Biochemist: The target is a Kazal-type serine protease inhibitor domain-containing protein from Nannocystis sp. The site is mostly loops and strands, with prolines and leucines scattered among acidic residues. How does a helical minibinder cover such greasy patches while accommodating the charges around them?

The target sequence: MLSFAVAGCDAPPDPGPAAAQDREGEPVPGGPCLSSKECVVEEYCLTPEGECGREGLCTPVPAECDRTRAPVCSCDGGNFNNSCNAAQAKQSVDFAGNCPPPSCTSNAQCGATEYCATATGACGSTGACQARPVSCSGLWKPVCGCNGKTYANACKAAQVGVPVKFTGTC

The starting binder: NKIPREDLERLLELFKKVFAAARELREGGSESYEEYLRNFEELFELAEKNGISLQEVMRLLREQ

The two are predicted to dock like this:
């Protein structure tokens, strides 16, 4: 907008579009970007859902988010309660829903509080990293772990990172 | 690629709406975030449809 660039008096958009300095290396508020390094402080390079790594726009980091539960998986594989929370962490959304757990063949491929969970009876197969339960009931519903040990219930086996071979005592 | 005049006008309009929503977002209005996302996603999709980068759309906006 030519009058926008010249006038600047009426409620113009942010100082970016018409009068934006386009000297190489200087960030432009709200301008196109390929990485957050191209954005002013308090902005990040937002890409549309599913377009990780594409050209985006420098977008203000939201100061506050409501507590809406609409889980998203960010472009770097983070789980967030909603897209606004991802934006607070300067992350664009890859897709709606939680990130899929990484696949694994051993506990060593999972985080320190996770284990490689396989389906019951599928010991030694490819599994998915799952969180280890923090606490378990004392309920007696025994399972035989893939390590040949009996556990009081499946939660107790998972707590120590052992997938279930079958229900019941070994 | 030649951009239909209708699409070019819509691209410029959407970019203006995105900047207006960004201004409100900077002022601490959290309700502006969804408006920003909606307009930005439409802008991106229309730009992709027409094979034009957001940088080029911004350049055209500044030439008005």
């Amino acid at each position: 907008m030519l009058s926008f660039a010249v006038a600047g008096c009426d409620a113009p958009p942010d100082p970016g579009p018409a009068a934006a300095q386009d000297r190489e290396g200087e960030p432009v508020p709200g301008g196109p970007c390929l990485s957050s390094k191209e954005c002013v402080v308090e902005e990040y390079c937002l890409t549309p859902e599913g377009e990780c790594g594409r050209e985006g726009l420098c977008t203000p980091v939201p100061a506050e988010c409501d507590r809406t539960r609409a889980p998203v998986c960010s472009c770097d594989g983070g789980n967030f309660n909603n897209s606004c929370n991802a934006a607070q962490a300067k992350q664009s959304v890859d897709f709606a829903g939680n990130c899929p757990p990484p696949s694994c063949t051993s506990n060593a491929q999972c985080g320190a509080t996770e284990y490689c969970a396989t389906a019951t009876g599928a010991c030694g197969s490819t599994g998915a990293c799952q969180a280890r339960p923090v606490s378990c009931s004392g309920l007696w519903k025994p399972v035989c772990g893939c390590n040949g040990k009996t556990y009081a219930n499946a939660c107790k086996a998972a707590q120590v990172g052992v997938p279930v071979k079958f229900t019941g005592t070994c | 690629n030649k951009i239909p005049r209708e699409d070019l006008e819509r691209l410029l309009e959407l970019f203006k709406k995105v900047f207006a929503a960004a201004r409100e977002l900077r002022e601490g209005g959290s309700e502006s975030y969804e408006e920003y996302l909606r307009n930005f996603e439409e802008l991106f999709e229309l730009a992709e449809k027409n094979g034009i980068s957001l940088q080029e759309v911004m350049r055209l906006l500044r030439e008005q």

Structural biologist: It starts by laying side chains from three helices across that surface. All the structures and all the shifts in binding here are computed, with no measurement to confirm them.

Biochemist: The first round is L25M, in the binder's first helix, where the leucine rests on target P60. What happens?

Structural biologist: Predicted binding is essentially unchanged, so the starting design remains the running best. Methionine keeps P60 and reaches target P62, apparently an even exchange of one hydrophobic side chain for another.

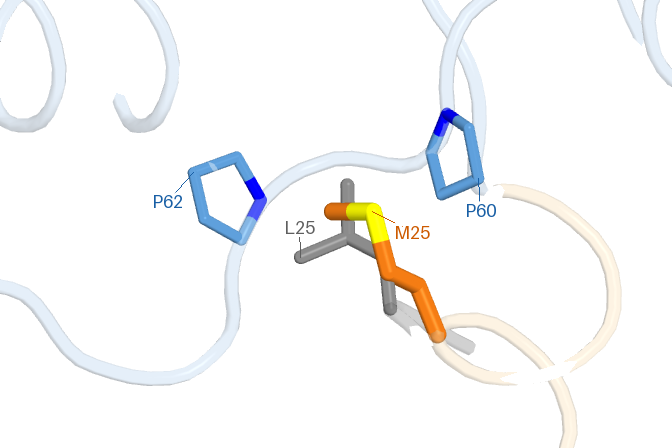
L25M near target P60 and P62, with the old side chain gray, the new one orange and target residues blue. Each close-up shows one of several predicted models, with close polar atoms joined by dashes; only those that persist from model to model count as bonds in the text.

Biochemist: Next, F15N with L54A. F15, in helix 1, touches target L57; L54, in helix 3, contacts target P32, E55 and L57, with a backbone hydrogen bond to E55.

Structural biologist: The pair ranks lower, and its placement is uncertain. Both mutations remove hydrophobic bulk around L57, a plausible cost, but their effects cannot be separated.

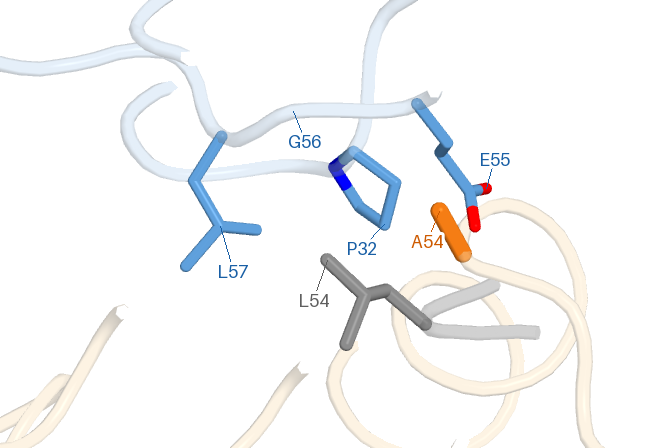
L54A, laid onto the earlier pose, with target P32, E55, G56 and L57.

Biochemist: What about Y36L with E63D? Y36, in helix 2, lies against target L46 and T59 and hydrogen-bonds to T59. E63, in helix 3, has no lasting contact.

Structural biologist: Predicted binding is reduced, with no reliable pose. Leucine lacks the tyrosine's ring and hydroxyl, making it the likelier cause, though E63D may contribute.

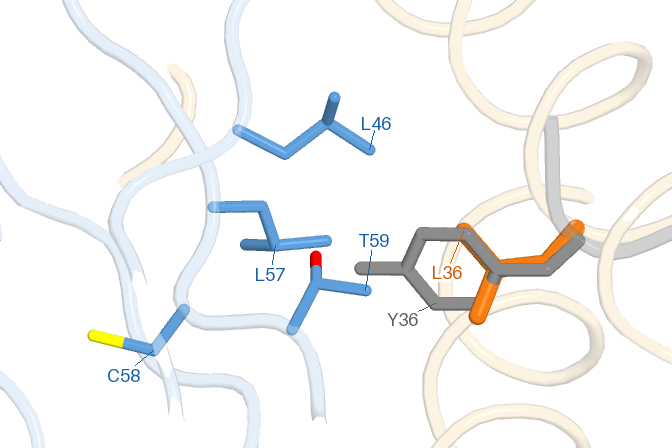
Y36L with target L46, L57, C58 and T59.

Biochemist: Y33D changes a helix 2 tyrosine that sits against target P62, C84 and A87.

Structural biologist: It comes out far behind in the prediction, without a trustworthy pose. That patch is nonpolar, so a short, charged aspartate probably covers little of it and is costly to take out of water.

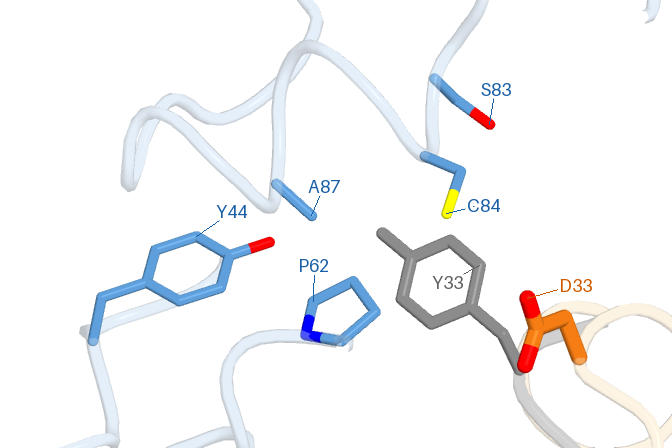
Y33D, laid onto the earlier pose, with target P62, S83, C84 and A87.

Biochemist: And L54Y, replacing the binder leucine that meets target P32, E55 and L57?

Structural biologist: It ranks lower. The model cannot place it confidently, so I can only suggest that a rigid ring fits that space poorly.

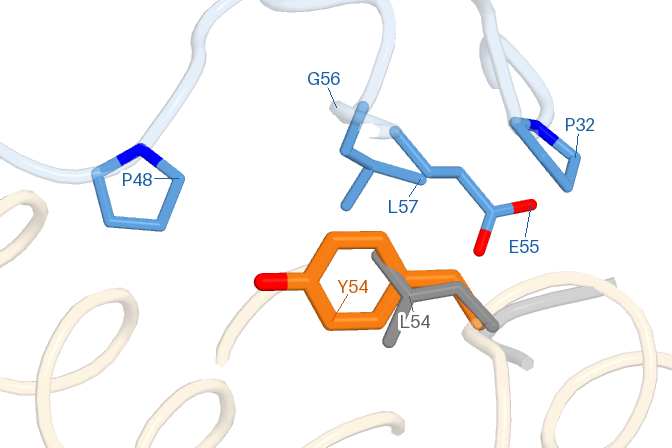
L54Y with target P32, E55, G56 and L57.

Biochemist: Y33W returns to the tyrosine over target P62, C84 and A87.

Structural biologist: Predicted binding is improved, and this becomes the running best. Tryptophan keeps those contacts, adds target T59 and hydrogen-bonds to target S83. Its broader ring likely covers the patch more fully while offering an NH donor. Elsewhere, binder E41 gains contact with target P48 and E49, while binder E48 loses its salt bridge to target R54.

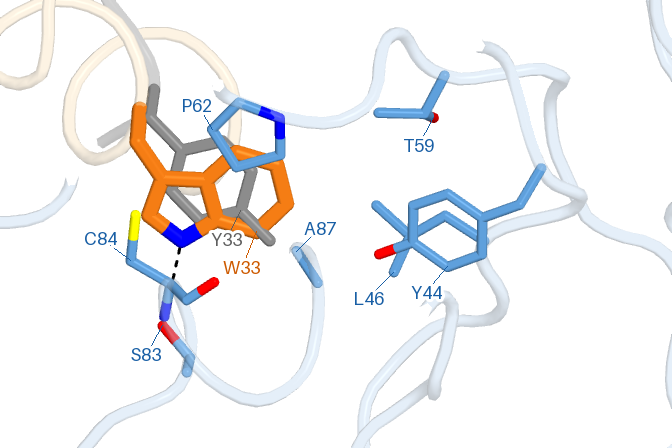
Y33W with target T59, P62, S83, C84 and A87.

Biochemist: On that background, try Y36S. The tyrosine touches and hydrogen-bonds to target T59.

Structural biologist: Predicted binding is greatly reduced, and no dependable pose emerges. Serine has a hydroxyl too, but presumably lacks the reach and packing surface that the ring provides.

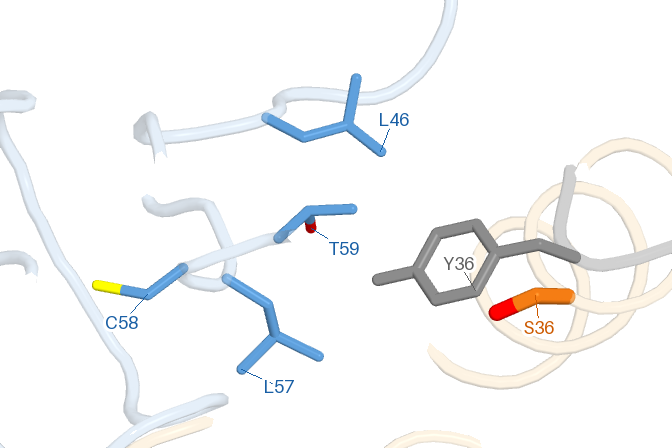
Y36S with target L46, L57, C58 and T59.

Biochemist: F44E alters the helix 2 phenylalanine lying on target P48, G56 and L57.

Structural biologist: That one comes out behind in the prediction. Glutamate retains only P48 and sits near the like charge of target E51. Lost packing and repulsion could both contribute.

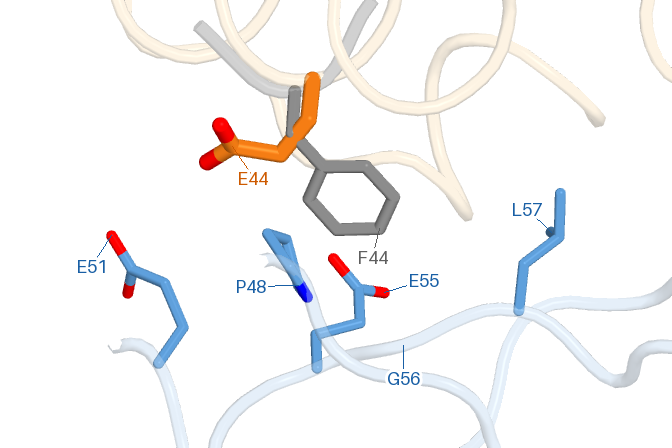
F44E with target P48, E51, G56 and L57.

Biochemist: Now R26K with F44H. The binder's loop arginine forms a salt bridge with target E43 and touches P60; F44 covers target P48, G56 and L57.

Structural biologist: Together they rank about level, and neither is kept. Lysine touches P60 without the salt bridge, and histidine holds only P48. Binder L54 and Q55 gain backbone hydrogen bonds to target E55, which may compensate. Histidine also preserves a flat ring.

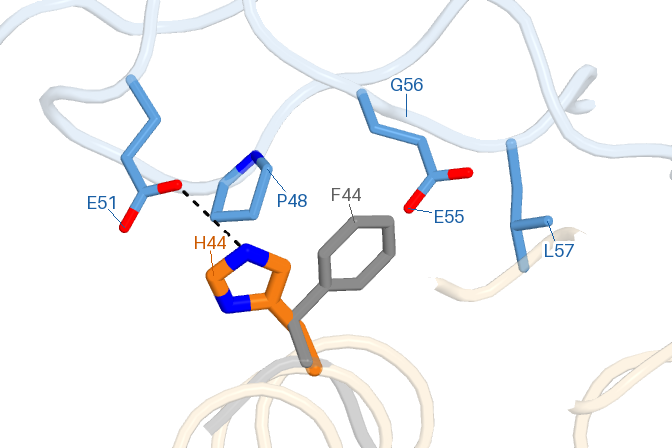
F44H with target P48, E51, G56 and L57.

Biochemist: What does F44L do at that same ring over target P48, G56 and L57?

Structural biologist: It ranks far lower, with no convincing pose. Hydrophobicity alone seems insufficient: a flat aromatic face may suit the proline and glycine better than a branched chain. The contacts don't explain why leucine fares worse than glutamate.

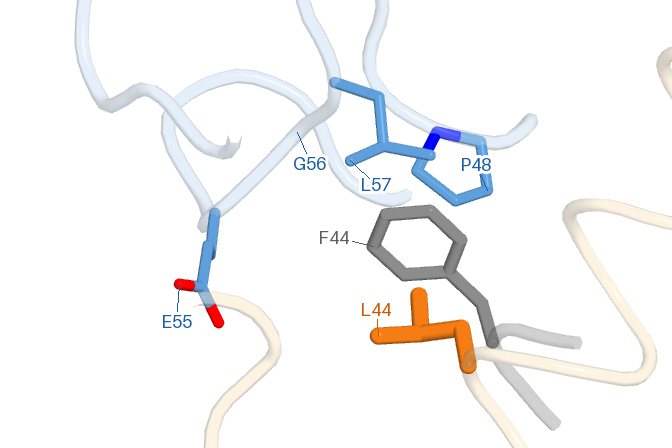
F44L with target P48, E55, G56 and L57.

Biochemist: Then L54W. In the running best, that leucine only grazes target P32 and L57.

Structural biologist: Predicted binding is sharply reduced. Tryptophan merely brushes target E55, and the binder shifts, losing its A22 contact with target P60 and its W33 hydrogen bond to target S83. As with tyrosine, the ring may be too bulky, here disturbing distant contacts.

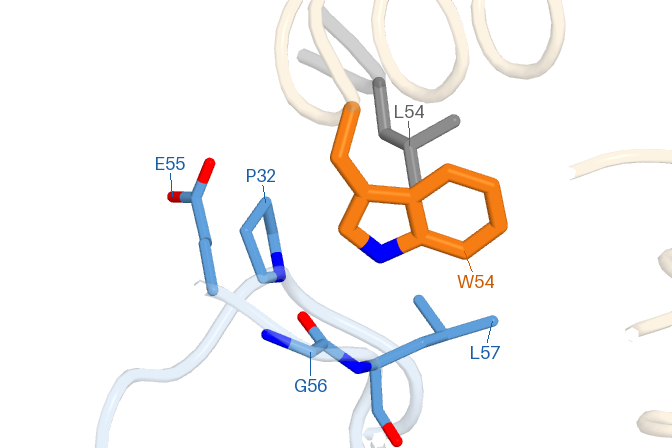
L54W with target P32, E55, G56 and L57.

Biochemist: E34K reverses a charge in helix 2, where the glutamate has no steady partner on the target.

Structural biologist: It comes out ahead in the prediction and is the new running best. Lysine forms a salt bridge with target D66, so complementing that acid is the likely benefit. Binder S30 also hydrogen-bonds to D66, and binder L25 gains a backbone hydrogen bond with target A63.

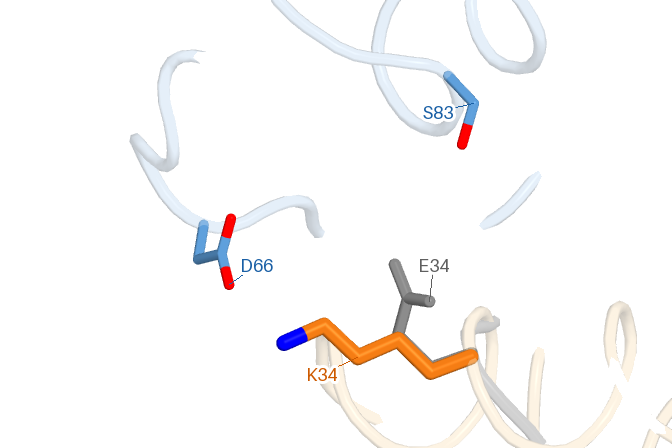
E34K with target D66 and S83.

Biochemist: Next are R23V and L25T, both in helix 1. R23 has no regular contact; L25 touches target P60 and has that backbone bond to A63.

Structural biologist: The combination ranks much lower. Valine makes no steady contact, and threonine touches target P62 but loses P60 and the backbone bond. A short polar residue may serve the prolines badly, but both newcomers are also beta-branched and could weaken the helix, so neither can be singled out.

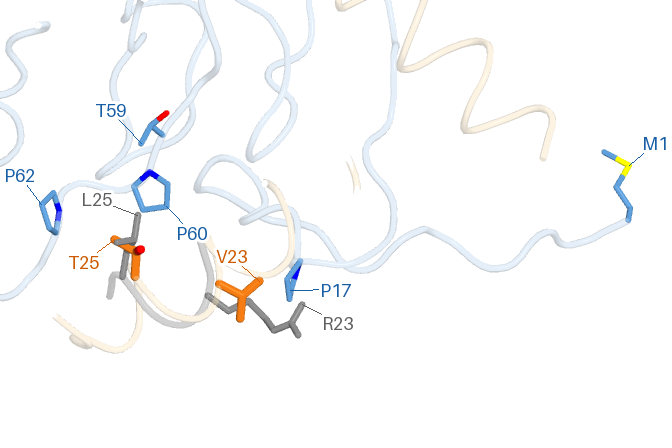
L25T, made with R23V, and target T59, P60 and P62.

Biochemist: How does L25M fare on this background, with the leucine on target P60 and backbone-bonded to A63?

Structural biologist: Again, predicted binding is about unchanged, and leucine stays. Methionine spans P60 and P62, while the A63 bond and binder S30's hydrogen bond to target D66 disappear. Either long hydrophobic side chain seems adequate.

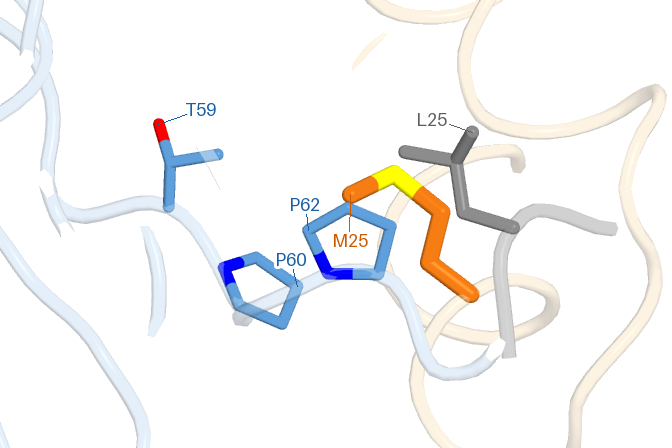
L25M with target T59, P60 and P62.

Biochemist: What of K17R with M58L? K17, in helix 1, has no stable contact, and M58, in helix 3, lies against target G31.

Structural biologist: This pair ranks higher, and both mutations enter the running best. Arginine still has no steady partner, leucine just skims target P32, and binder S30 loses its hydrogen bond to target D66. The contacts don't account for the gain, and neither mutation can take the credit alone.

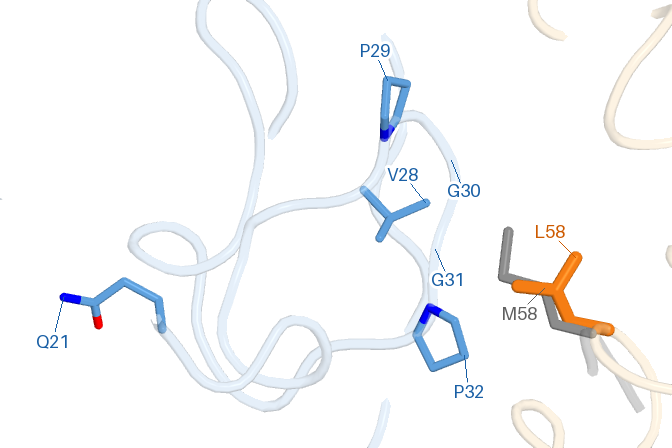
M58L with target V28, P29, G30, G31 and P32.

Biochemist: E48R changes a helix 2 glutamate that sits near the like charge of target E51.

Structural biologist: The prediction leaves it roughly tied, so it is not carried forward. Arginine forms a salt bridge with E51 but approaches target R54, probably trading one repulsion for another. The binder's L25 backbone bond to target A63 also goes.

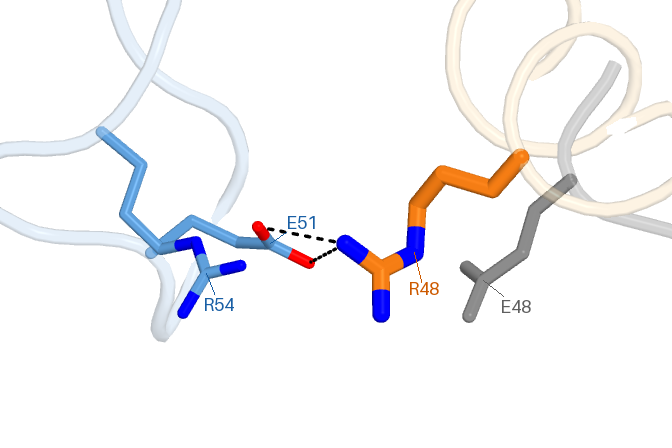
E48R with target E51 and R54.

Biochemist: And L11M, at a helix 1 leucine with no persistent target contact?

Structural biologist: Predicted binding is reduced. Methionine makes no steady contact either, yet others rearrange: binder L25 loses target P62 and A63, and binder F44 trades target G56 for E51. The effect may pass indirectly through the binder's own packing.

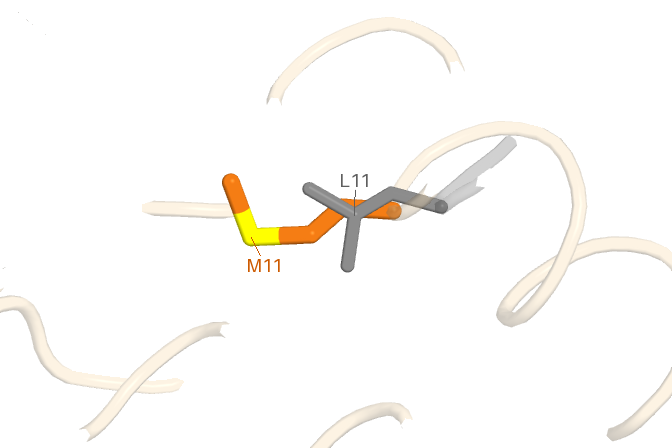
L11M, with no target residue close enough to draw.

Biochemist: G29I replaces a binder loop glycine that lightly touches target E64.

Structural biologist: It ranks about the same and is left out. Isoleucine finds no steady partner. Binder S30 gains hydrogen bonds to the backbone of target A63 and E64, while binder L25 loses P62 and A63, so the changes may cancel.

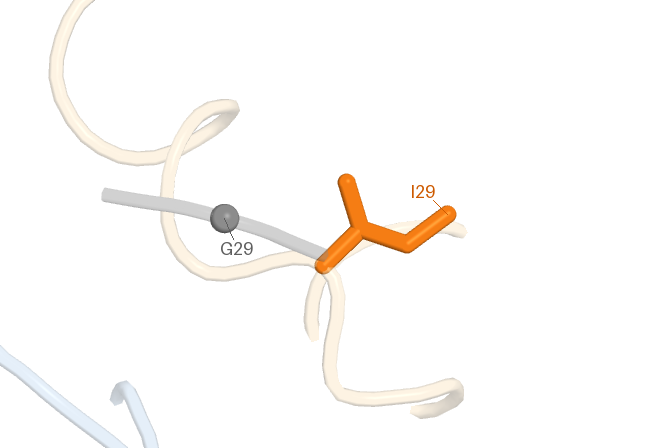
G29I, with the old binder laid onto the new pose and no target residue near enough to draw.

Biochemist: Then F19L, where the helix 1 phenylalanine rests on target G30.

Structural biologist: Predicted binding is effectively unchanged, and phenylalanine stays. Leucine touches G30 too, suggesting this contact doesn't require a ring.

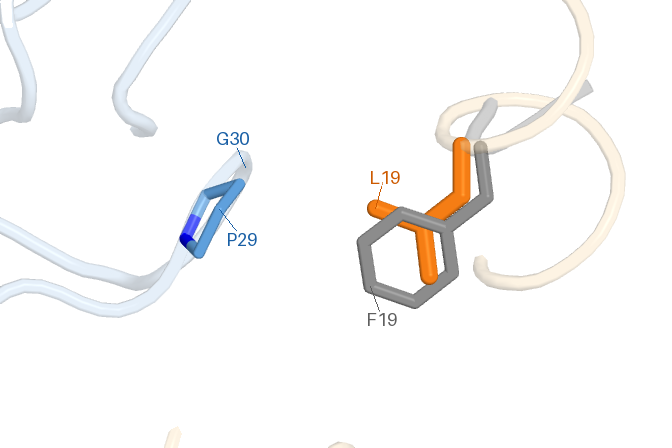
F19L with target P29 and G30.

Biochemist: Which design is best overall?

Structural biologist: The one carrying K17R, Y33W, E34K and M58L. It comes out far ahead of the start in the prediction, with a confidently modelled interface.

Its sequence: NKIPREDLERLLELFKRVFAAARELREGGSESWKEYLRNFEELFELAEKNGISLQEVLRLLREQ

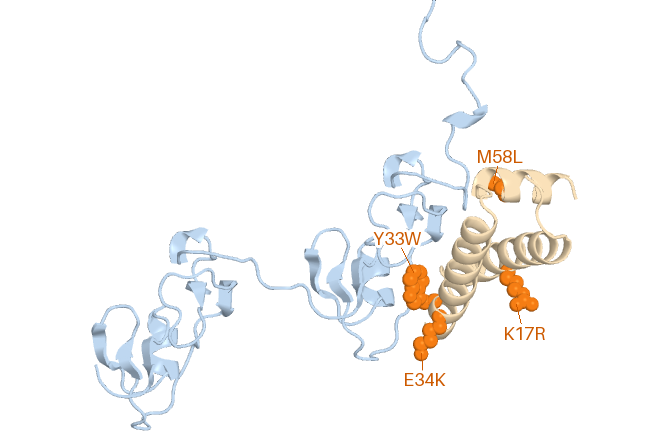
The final complex, target pale blue and binder pale orange, with side chains that differ from the start as orange spheres.

Biochemist: So what does this target want from a binder?

Structural biologist: The predictions favor an aromatic face on binder helix 2: tryptophan at 33 over target P62, C84 and A87, hydrogen-bonding to S83; tyrosine at 36 reaching target T59; and a flat ring at 44 on target P48. Binder F40 lies between them on target L46 and L57, though it is never varied. At the edge, they favor lysine at 34 opposite target D66.

Around that face, they favor leucine or methionine at binder 25 against the target's prolines and leucine at 54 beside target P32, and they accept phenylalanine or leucine at 19. R17 and L58 are supported only as a pair. They disfavor acids at binder 33 or 44, serine at 36, leucine at 44, large rings at 54 and methionine at 11, even though that position lies off the interface.